The target was a DUF2147 domain-containing protein from Bacteroidota.

Target sequence: MKHLFFAVTILLVSANTFAQKFAPEQIIGVWKSEDYKIEFFKDGDSYAAKLLWSKDMFEADGKTSKKDDNNPDESLRDRPRQGITHITGLVYDDGEYLNGKLYSVQDGNTYGFKAELNEVDKLETRGYKGVPMLGKTVHWTRVP

Starting antibody Fv, numbered sequentially along each chain: VH: QVQLQESGAELVRPGASVKLSCKASGYTSPDEWHNWVKQRPGQGLEWIGNIDSEEGKTNYNQKFKDKATLTVDKSSNTAYIQLSSPTSEDSAVYYCTRDDYNTTYWGQGTTLTVSA VL: DIQLTQSPALMSASPGEKVTMTCSASSSTYFSYWYQQKPRSSPKPWIYLDDVLASGVPARFSGSGSGTSYSLTISSMEAEDAATYYCQQFKGPKLTFGGGTKLELK

Here is the predicted structure of the unmutated complex.
């Protein structure tokens, strides 16, 4: 007498576990860290950011922005620090924003800059001069 | 503000091991990398390798992997390069460098002469 | 590893001439750095991040990068600009130098 075995073939569909990448435009908006508040915007084919606030931005009156007096370009030294475009040239490539430049009002230096969205409301950035490993990482949260 | 003081010129016989030093003075960051760069007379710059001052982690140019050994003494803020079995091809100026946040500092260079 | 090719290896220019030298990289994703070296002296940082002048570098110098091609330009040659210029790039923790361009005063 023949026993019929129904073999239930479980079809294992391999899920491709690609990390989800955010749309390039998701960096646009206002972001804050402990010491800074900045606004990213699209600038042609790249992304840039304005410096909205920093910990030491204001004169003793708490209202007047300090000047960009450490700038190597003498013609820019009288401009207020508030509102300058201090991040430029970020190009989106495969989930990262690369090859940017960060100008620091604190020391007048320009650094390499890159960024990555960890979540829609969490941004990681790194300023560096040589190798990115020797840079400083800053974590940002989106300002609604 | 930061200065790199390299050891003095060396004259050695072929095969005699040699160790060059580079002392950093002034304020330094614990996460800095010391690079070593070779320049033969009339020739260009060759990167030998670097070493992390805090953990002593090294990266080498493959050409120099069997020639050079990089070490660091964290307490004296001094980086070292040891050259094994020197030949006339090792006669060169050896620079140390250190990157800080704003610029790259170069030592004055150490001239090594390996005489026949 | 990155390969950097500088050209020309040797060039000369008279005072006032425009000078352009190039550095070609095997990869396009990294900033270039430039150093000036005079005889019996250590190299000096000259240009970083493709086009940012190091402190004290005269404004007649400029740098640029496009694709895998990087350049250093002197708008008007001065006698003090005679030197050897090296390009450099980082890949991870590793450095690569170009072969150098020797610039002589004519």
């Amino acid at each position: 007498m023949k026993h019929l075995f129904f073999a239930v073939t479980i079809l294992l569909v391999s899920a491709n576990t690609f990390a989800q990448k955010f749309a390039p435009e998701q960096i646009i908006g206002v972001w804050k860290s402990e010491d800074y508040k900045i606004e990213f915007f699209k600038d042609g084919d790249s992304y840039a950011a304005k410096l909205l606030w920093s910990k030491d931005m204001f004169e003793a009156d708490g209202k007047t922005s300090k000047k960009d007096d450490n700038n190597p370009d003498e013609s820019l030294r009288d401009r207020p620090r508030q509102g300058i475009t201090h991040i430029t040239g970020l190009v989106y490539d495969d989930g990262e924003y690369l090859n940017g430049k960060l100008y620091s009002v604190q020391d007048g230096n320009t650094y390499g800059f890159k960024a990555e969205l960890n979540e829609v409301d969490k941004l990681e950035t790194r300023g560096y001069k040589g190798v990115p490993m020797l840079g400083k990482t800053v974590h940002w949260t989106r300002v609604p | 503000q930061v200065q790199l003081q390299e050891s003095g010129a060396e004259l050695v016989r072929p095969g005699a091991s040699v160790k060059l030093s580079c002392k950093a003075s002034g304020y330094t960051s614990p996460d800095e990398w010391h690079n070593w760069v070779k320049q033969r007379p009339g020739q260009g710059l060759e990167w030998i390798g670097n070493i992390d001052s805090e953990e002593g982690k090294t990266n080498y140019n493959q050409k120099f992997k069997d020639k050079a050994t990089l070490t660091v003494d964290k307490s004296s803020n001094t980086a070292y390069i040891q050259l094994s079995s020197p030949t006339s091809e090792d006669s060169a100026v050896y620079y140390c460098t250190r990157d800080d946040y704003n610029t790259t500092y170069w030592g004055q260079g150490t001239t090594l002469t390996v005489s026949a | 590893d990155i390969q950097l090719t500088q050209s020309p290896a040797l060039m000369s220019a008279s005072p006032g001439e425009k000078v352009t030298m190039t550095c070609s990289a095997s990869s396009s994703t990294y900033f270039s750095y430039w150093y000036q070296q005079k005889p019996r002296s250590s190299p000096k940082p000259w240009i970083y991040l493709d086009d940012v002048l190091a402190s004290g570098v005269p404004a007649r110098f400029s740098g640029s990068g496009s694709g895998t091609s990087y350049s250093l330009t002197i708008s008007s040659m001065e006698a003090e600009d005679a030197a050897t210029y090296y390009c450099q790039q980082f890949k991870g923790p590793k450095l690569t130098f170009g072969g150098g361009t020797k610039l002589e005063l004519k």

All structures and binding changes described here were computed predictions, and none was checked by experiment.

## Variant 1: heavy E55D

Heavy E55D was predicted to leave binding about the same. Neither glutamate nor aspartate at this CDR-H2 position made steady contact with the target, so shortening the side chain while keeping its charge probably mattered little. The starting design remained the reference.

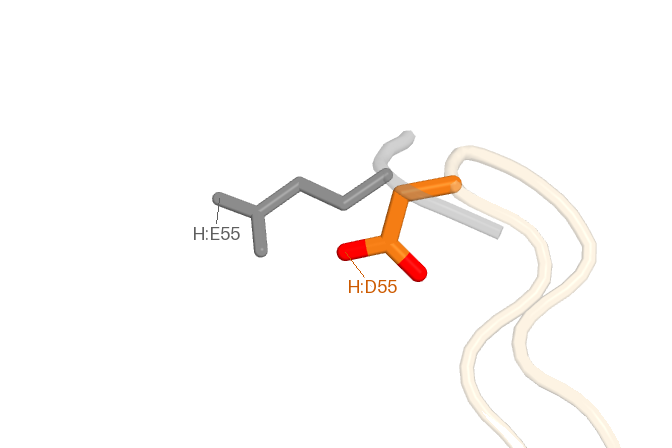
Heavy E55D, with no target residue near enough to draw; close-ups show the old side chain in gray, the new one in orange and target residues in blue. Here and below, any dashes link polar atoms that lie close in one sampled model; some don't hold up in repeat predictions, and the text doesn't count them.

## Variant 2: light T29I

Light T29I was predicted to bind worse. In CDR-L1, T29 had only grazed target N99, and the variant could not be placed confidently on the target. Isoleucine replaces a hydroxyl with a larger, nonpolar group, but so faint an original contact did little to explain the result. The mutation was dropped.

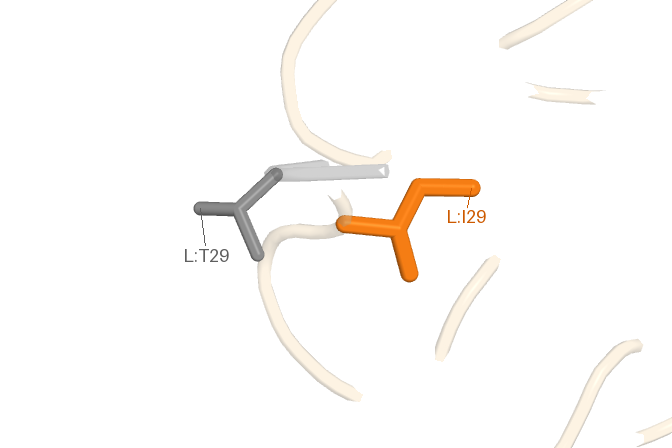
Light T29I, with no target residue close enough to be shown.

## Variant 3: light L49T

Changing light L49 to threonine (L49T) was predicted to impair binding. This CDR-L2 leucine lay against target T110, Y111 and G112, while its backbone hydrogen-bonded to target K101. The variant had no reliable pose, but a shorter, more polar side chain would plausibly cover that stretch of strand less well. Leucine stayed.

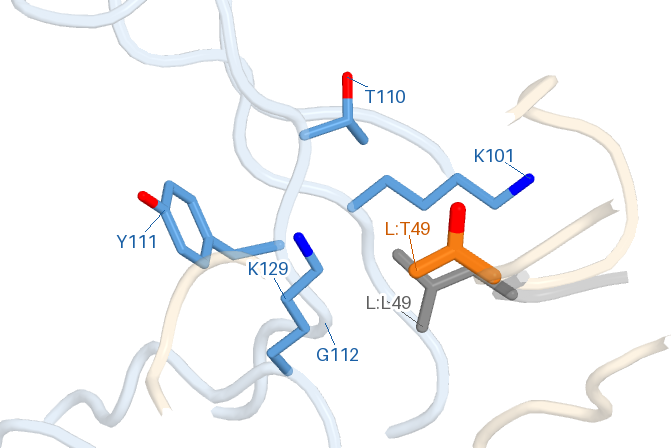
Light L49T, laid onto the earlier design's pose, with target K101, T110, Y111, G112 and K129.

## Variant 4: light F31N

With light F31N, the antibody was predicted to bind worse. The CDR-L1 phenylalanine had rested against target N99, K101 and Y128, and the variant's position on the target was uncertain. A small amide probably could not replace a broad ring that can pack against both a tyrosine and the hydrocarbon part of a lysine. The reference was unchanged.

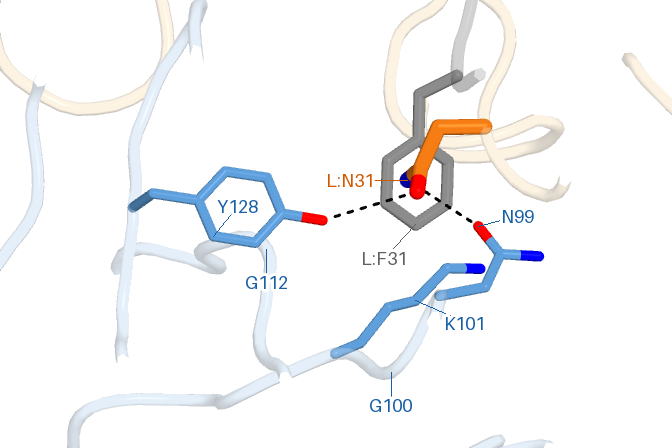
Light F31N beside target N99, G100, K101, G112 and Y128.

## Variant 5: light F90H

Light F90H was predicted to impair binding. F90, in CDR-L3, had packed against target G130 and V131, while the histidine variant gave no dependable pose. Histidine keeps a flat ring but adds polar nitrogens, which may have been a poor match for this nonpolar patch. It was not carried forward.

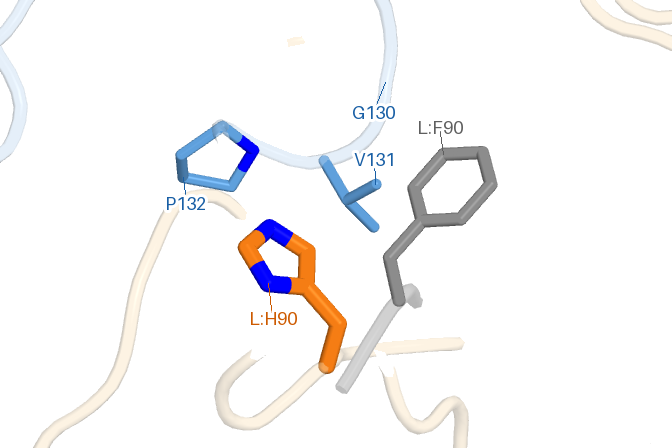
Light F90H near target G130, V131 and P132.

## Variant 6: light A54E

The light A54E variant was predicted to bind far better. Alanine at this CDR-L2 position had no lasting contact with the target, whereas glutamate formed a salt bridge with target K129. Light Y48 already packed against that lysine, and light Y33 and heavy N102 hydrogen-bonded to it. The longer, acidic side chain likely helped by giving a charge partner to a residue that was already held in place. This variant became the reference.

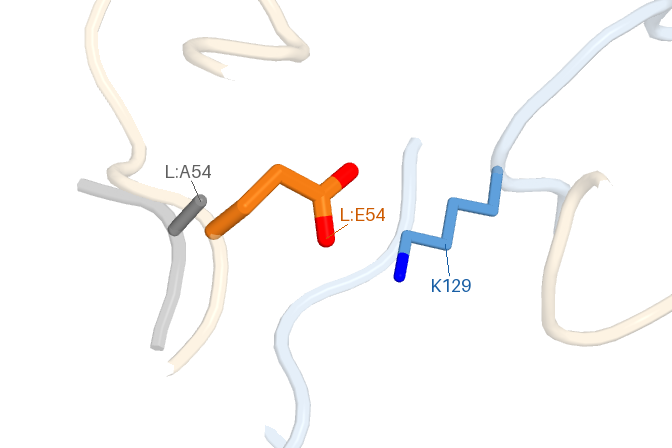
Light A54E next to target K129.

## Variant 7: heavy D99E

Heavy D99E, added to that reference, was predicted to improve binding. Both acids at this CDR-H3 position packed against target L134, so the contact changes lay elsewhere. Heavy N102 traded its hydrogen bond to target Y111 for packing, and the backbone of light T29 gained a hydrogen bond to target N99. The extra methylene may have let the antibody settle a little differently, though the contacts gave no clear cause. The new reference carried light A54E and heavy D99E.

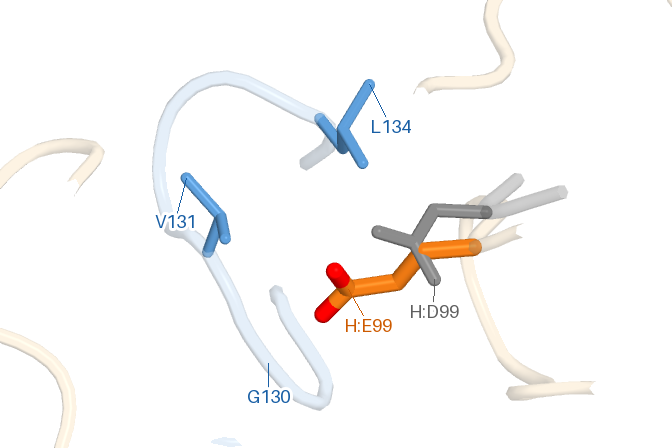
Heavy D99E with target G130, V131 and L134.

## Variant 8: light F31I

Light F31I was predicted to bind worse than the updated reference. Isoleucine made no stable contact where phenylalanine had met target N99, K101 and Y128. Hydrogen bonds from light T29 and Y33 also disappeared, as did the packing of light L49 on target T110. Light Y30 and F90 picked up contacts along target G130, P132 and M133, apparently without compensating. Hydrophobicity alone seemed insufficient without the ring's reach and shape, and F31 was retained.

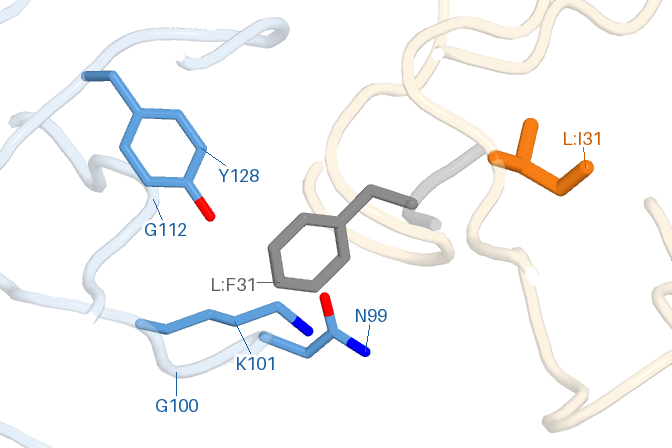
Light F31I alongside target N99, G100, K101, G112 and Y128.

## Variant 9: heavy Y101S

Binding was predicted to be worse with heavy Y101S. The CDR-H3 tyrosine had spanned target Y111, G135 and K136, but serine only brushed target Y111 and K129. Both residues have a hydroxyl, so the likely cost was the missing ring and the surface it covered. The reference kept its tyrosine.

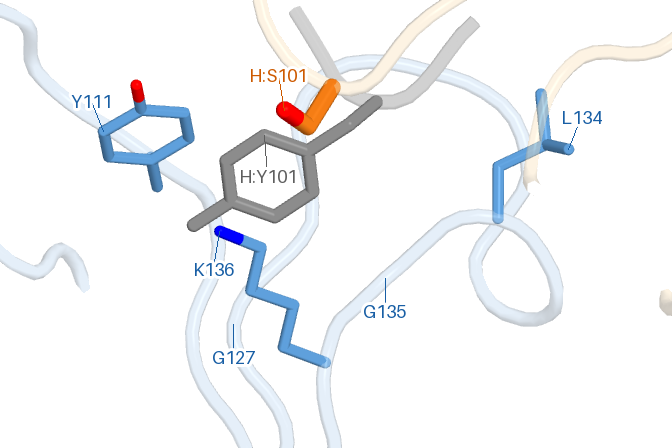
Heavy Y101S among target Y111, G127, L134, G135 and K136.

## Variant 10: light Y33W

Light Y33W was predicted to impair binding severely. The CDR-L1 tyrosine had hydrogen-bonded to the backbone of target K129 and packed against target K129 and G130. Tryptophan preserved the hydrogen bond and the G130 contact but lost the packing on K129, while light F90 gained contact with target P132. The bulkier indole may have fitted poorly beside the lysine, although these modest changes did not fully account for so large an effect. The mutation was set aside.

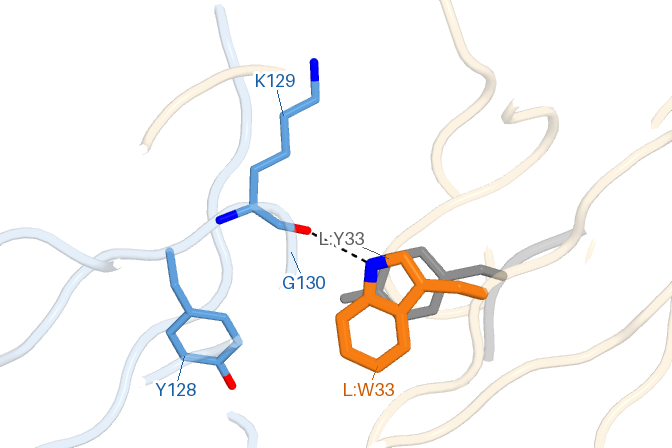
Light Y33W against target Y128, K129 and G130.

## Variant 11: light F31N

Light F31N, now made on the reference with both added glutamates, was again predicted to bind worse. Asparagine hydrogen-bonded to target Y128 but gave up the ring's packing on target N99, K101 and Y128. Light T29 lost its bond to target N99 and light L49 its contact with target T110, while light Y30 reached target L98 and light V52 reached target K101. As with the earlier replacements, the ring seemed to be what mattered, and F31 stayed.

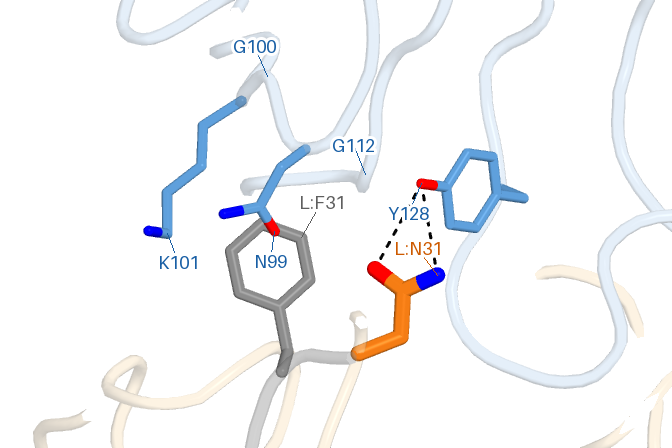
Light F31N in the later background, with target N99, G100, K101, G112 and Y128.

## Variant 12: light T29I

On the same reference, light T29I was predicted to bind far worse. The backbone hydrogen bond from light T29 to target N99 vanished, and isoleucine found no steady contact. Light Y33 also lost its packing on target G130, although heavy N102 regained its hydrogen bond to target Y111 and light F90 touched target P132. Since isoleucine has the same backbone atoms as threonine, the effect was probably indirect, perhaps a shift in CDR-L1 that would also fit the earlier result. Threonine was kept.

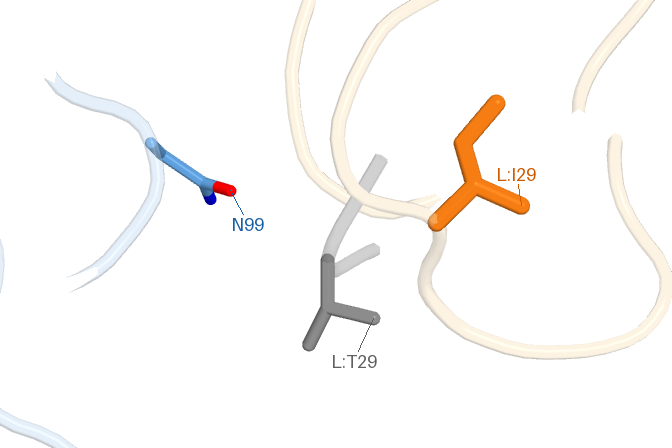
Light T29I near target N99.

## Variant 13: light Y48K

The framework mutation light Y48K was predicted to impair binding sharply. Tyrosine had lain against target K129, whereas the new lysine scarcely reached target T110. The salt bridge between light E54 and target K129 broke, and heavy W33 and light Y33 lost packing on target M133 and G130, respectively. Heavy N102 gained packing on target N109. Removing a supporting ring and placing a positive charge near K129 probably disrupted the arrangement around it. The reference stood.

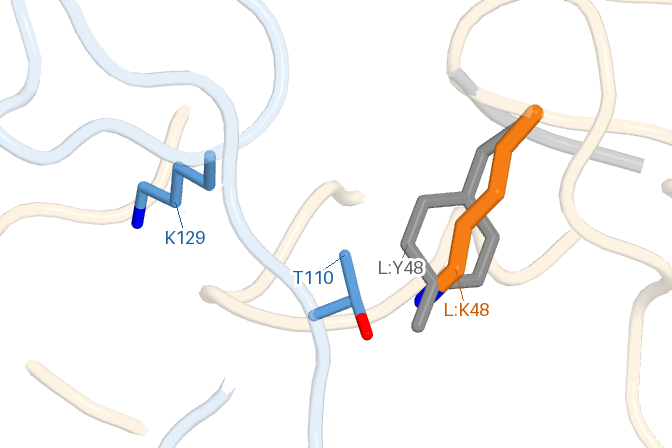
Light Y48K with target T110 and K129.

## Variant 14: light F90I

Light F90I was predicted to improve binding. Isoleucine packed against target G130 and V131, as phenylalanine had, and heavy E99 gained packing on target V131. A compact, branched hydrocarbon may have let that valine sit more snugly between the chains. Together with the histidine result on the starting design, this suggested that nonpolar character mattered more here than a ring. The variant became the reference.

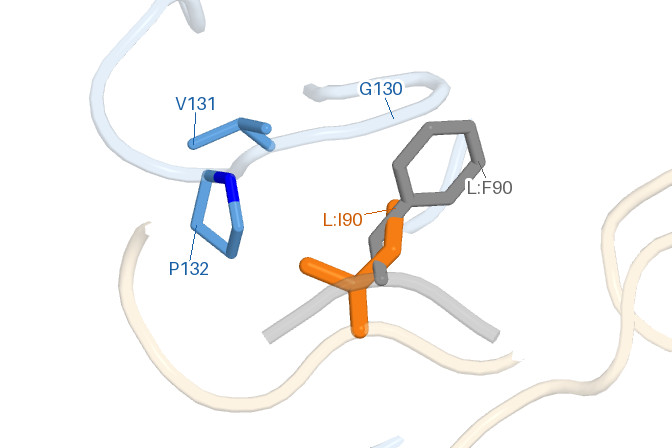
Light F90I beside target G130, V131 and P132.

## The resulting design

The best design overall combined light A54E, heavy D99E and light F90I. It was predicted to bind far better than the start, with a confidently modelled interface.

Final sequence: VH: QVQLQESGAELVRPGASVKLSCKASGYTSPDEWHNWVKQRPGQGLEWIGNIDSEEGKTNYNQKFKDKATLTVDKSSNTAYIQLSSPTSEDSAVYYCTREDYNTTYWGQGTTLTVSA VL: DIQLTQSPALMSASPGEKVTMTCSASSSTYFSYWYQQKPRSSPKPWIYLDDVLESGVPARFSGSGSGTSYSLTISSMEAEDAATYYCQQIKGPKLTFGGGTKLELK

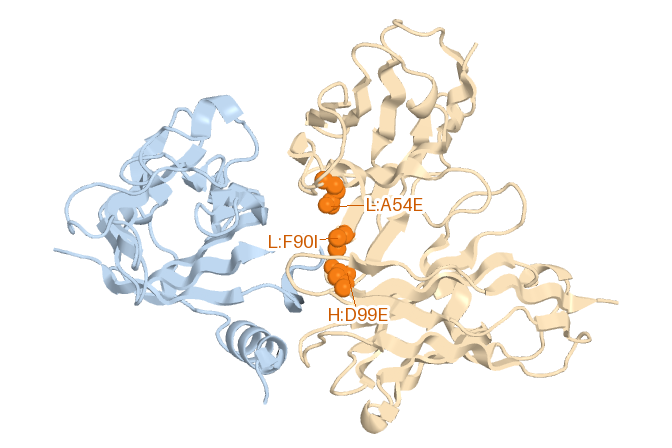
The whole final complex, with the target in pale blue, the antibody in pale orange and side chains that differ from the start as orange spheres.

## What the predictions favored

The predictions favored surrounding target K129 with an acid at light 54, tyrosines at light 33 and 48, and backbone hydrogen bonds from heavy Y101 and N102. They also favored aromatic rings at light 31, against target N99, K101 and Y128, and at heavy 101, against target Y111 and K136. Leucine suited light 49 along target T110 to G112, and threonine suited light 29.

The largely nonpolar stretch from target G130 to L134 was best served by isoleucine at light 90 and glutamate at heavy 99, which in the final model also hydrogen-bonded to the backbone of target V131. Heavy W33 and light P93 packed on the same stretch, and light D51 formed a salt bridge with target K101, but these positions were never varied.

The changes to avoid, by these predictions, were smaller or non-aromatic replacements at light 31 and heavy 101, polar residues at light 49 and 90, extra bulk at light 29 and 33, and a positive charge at light 48 beside target K129.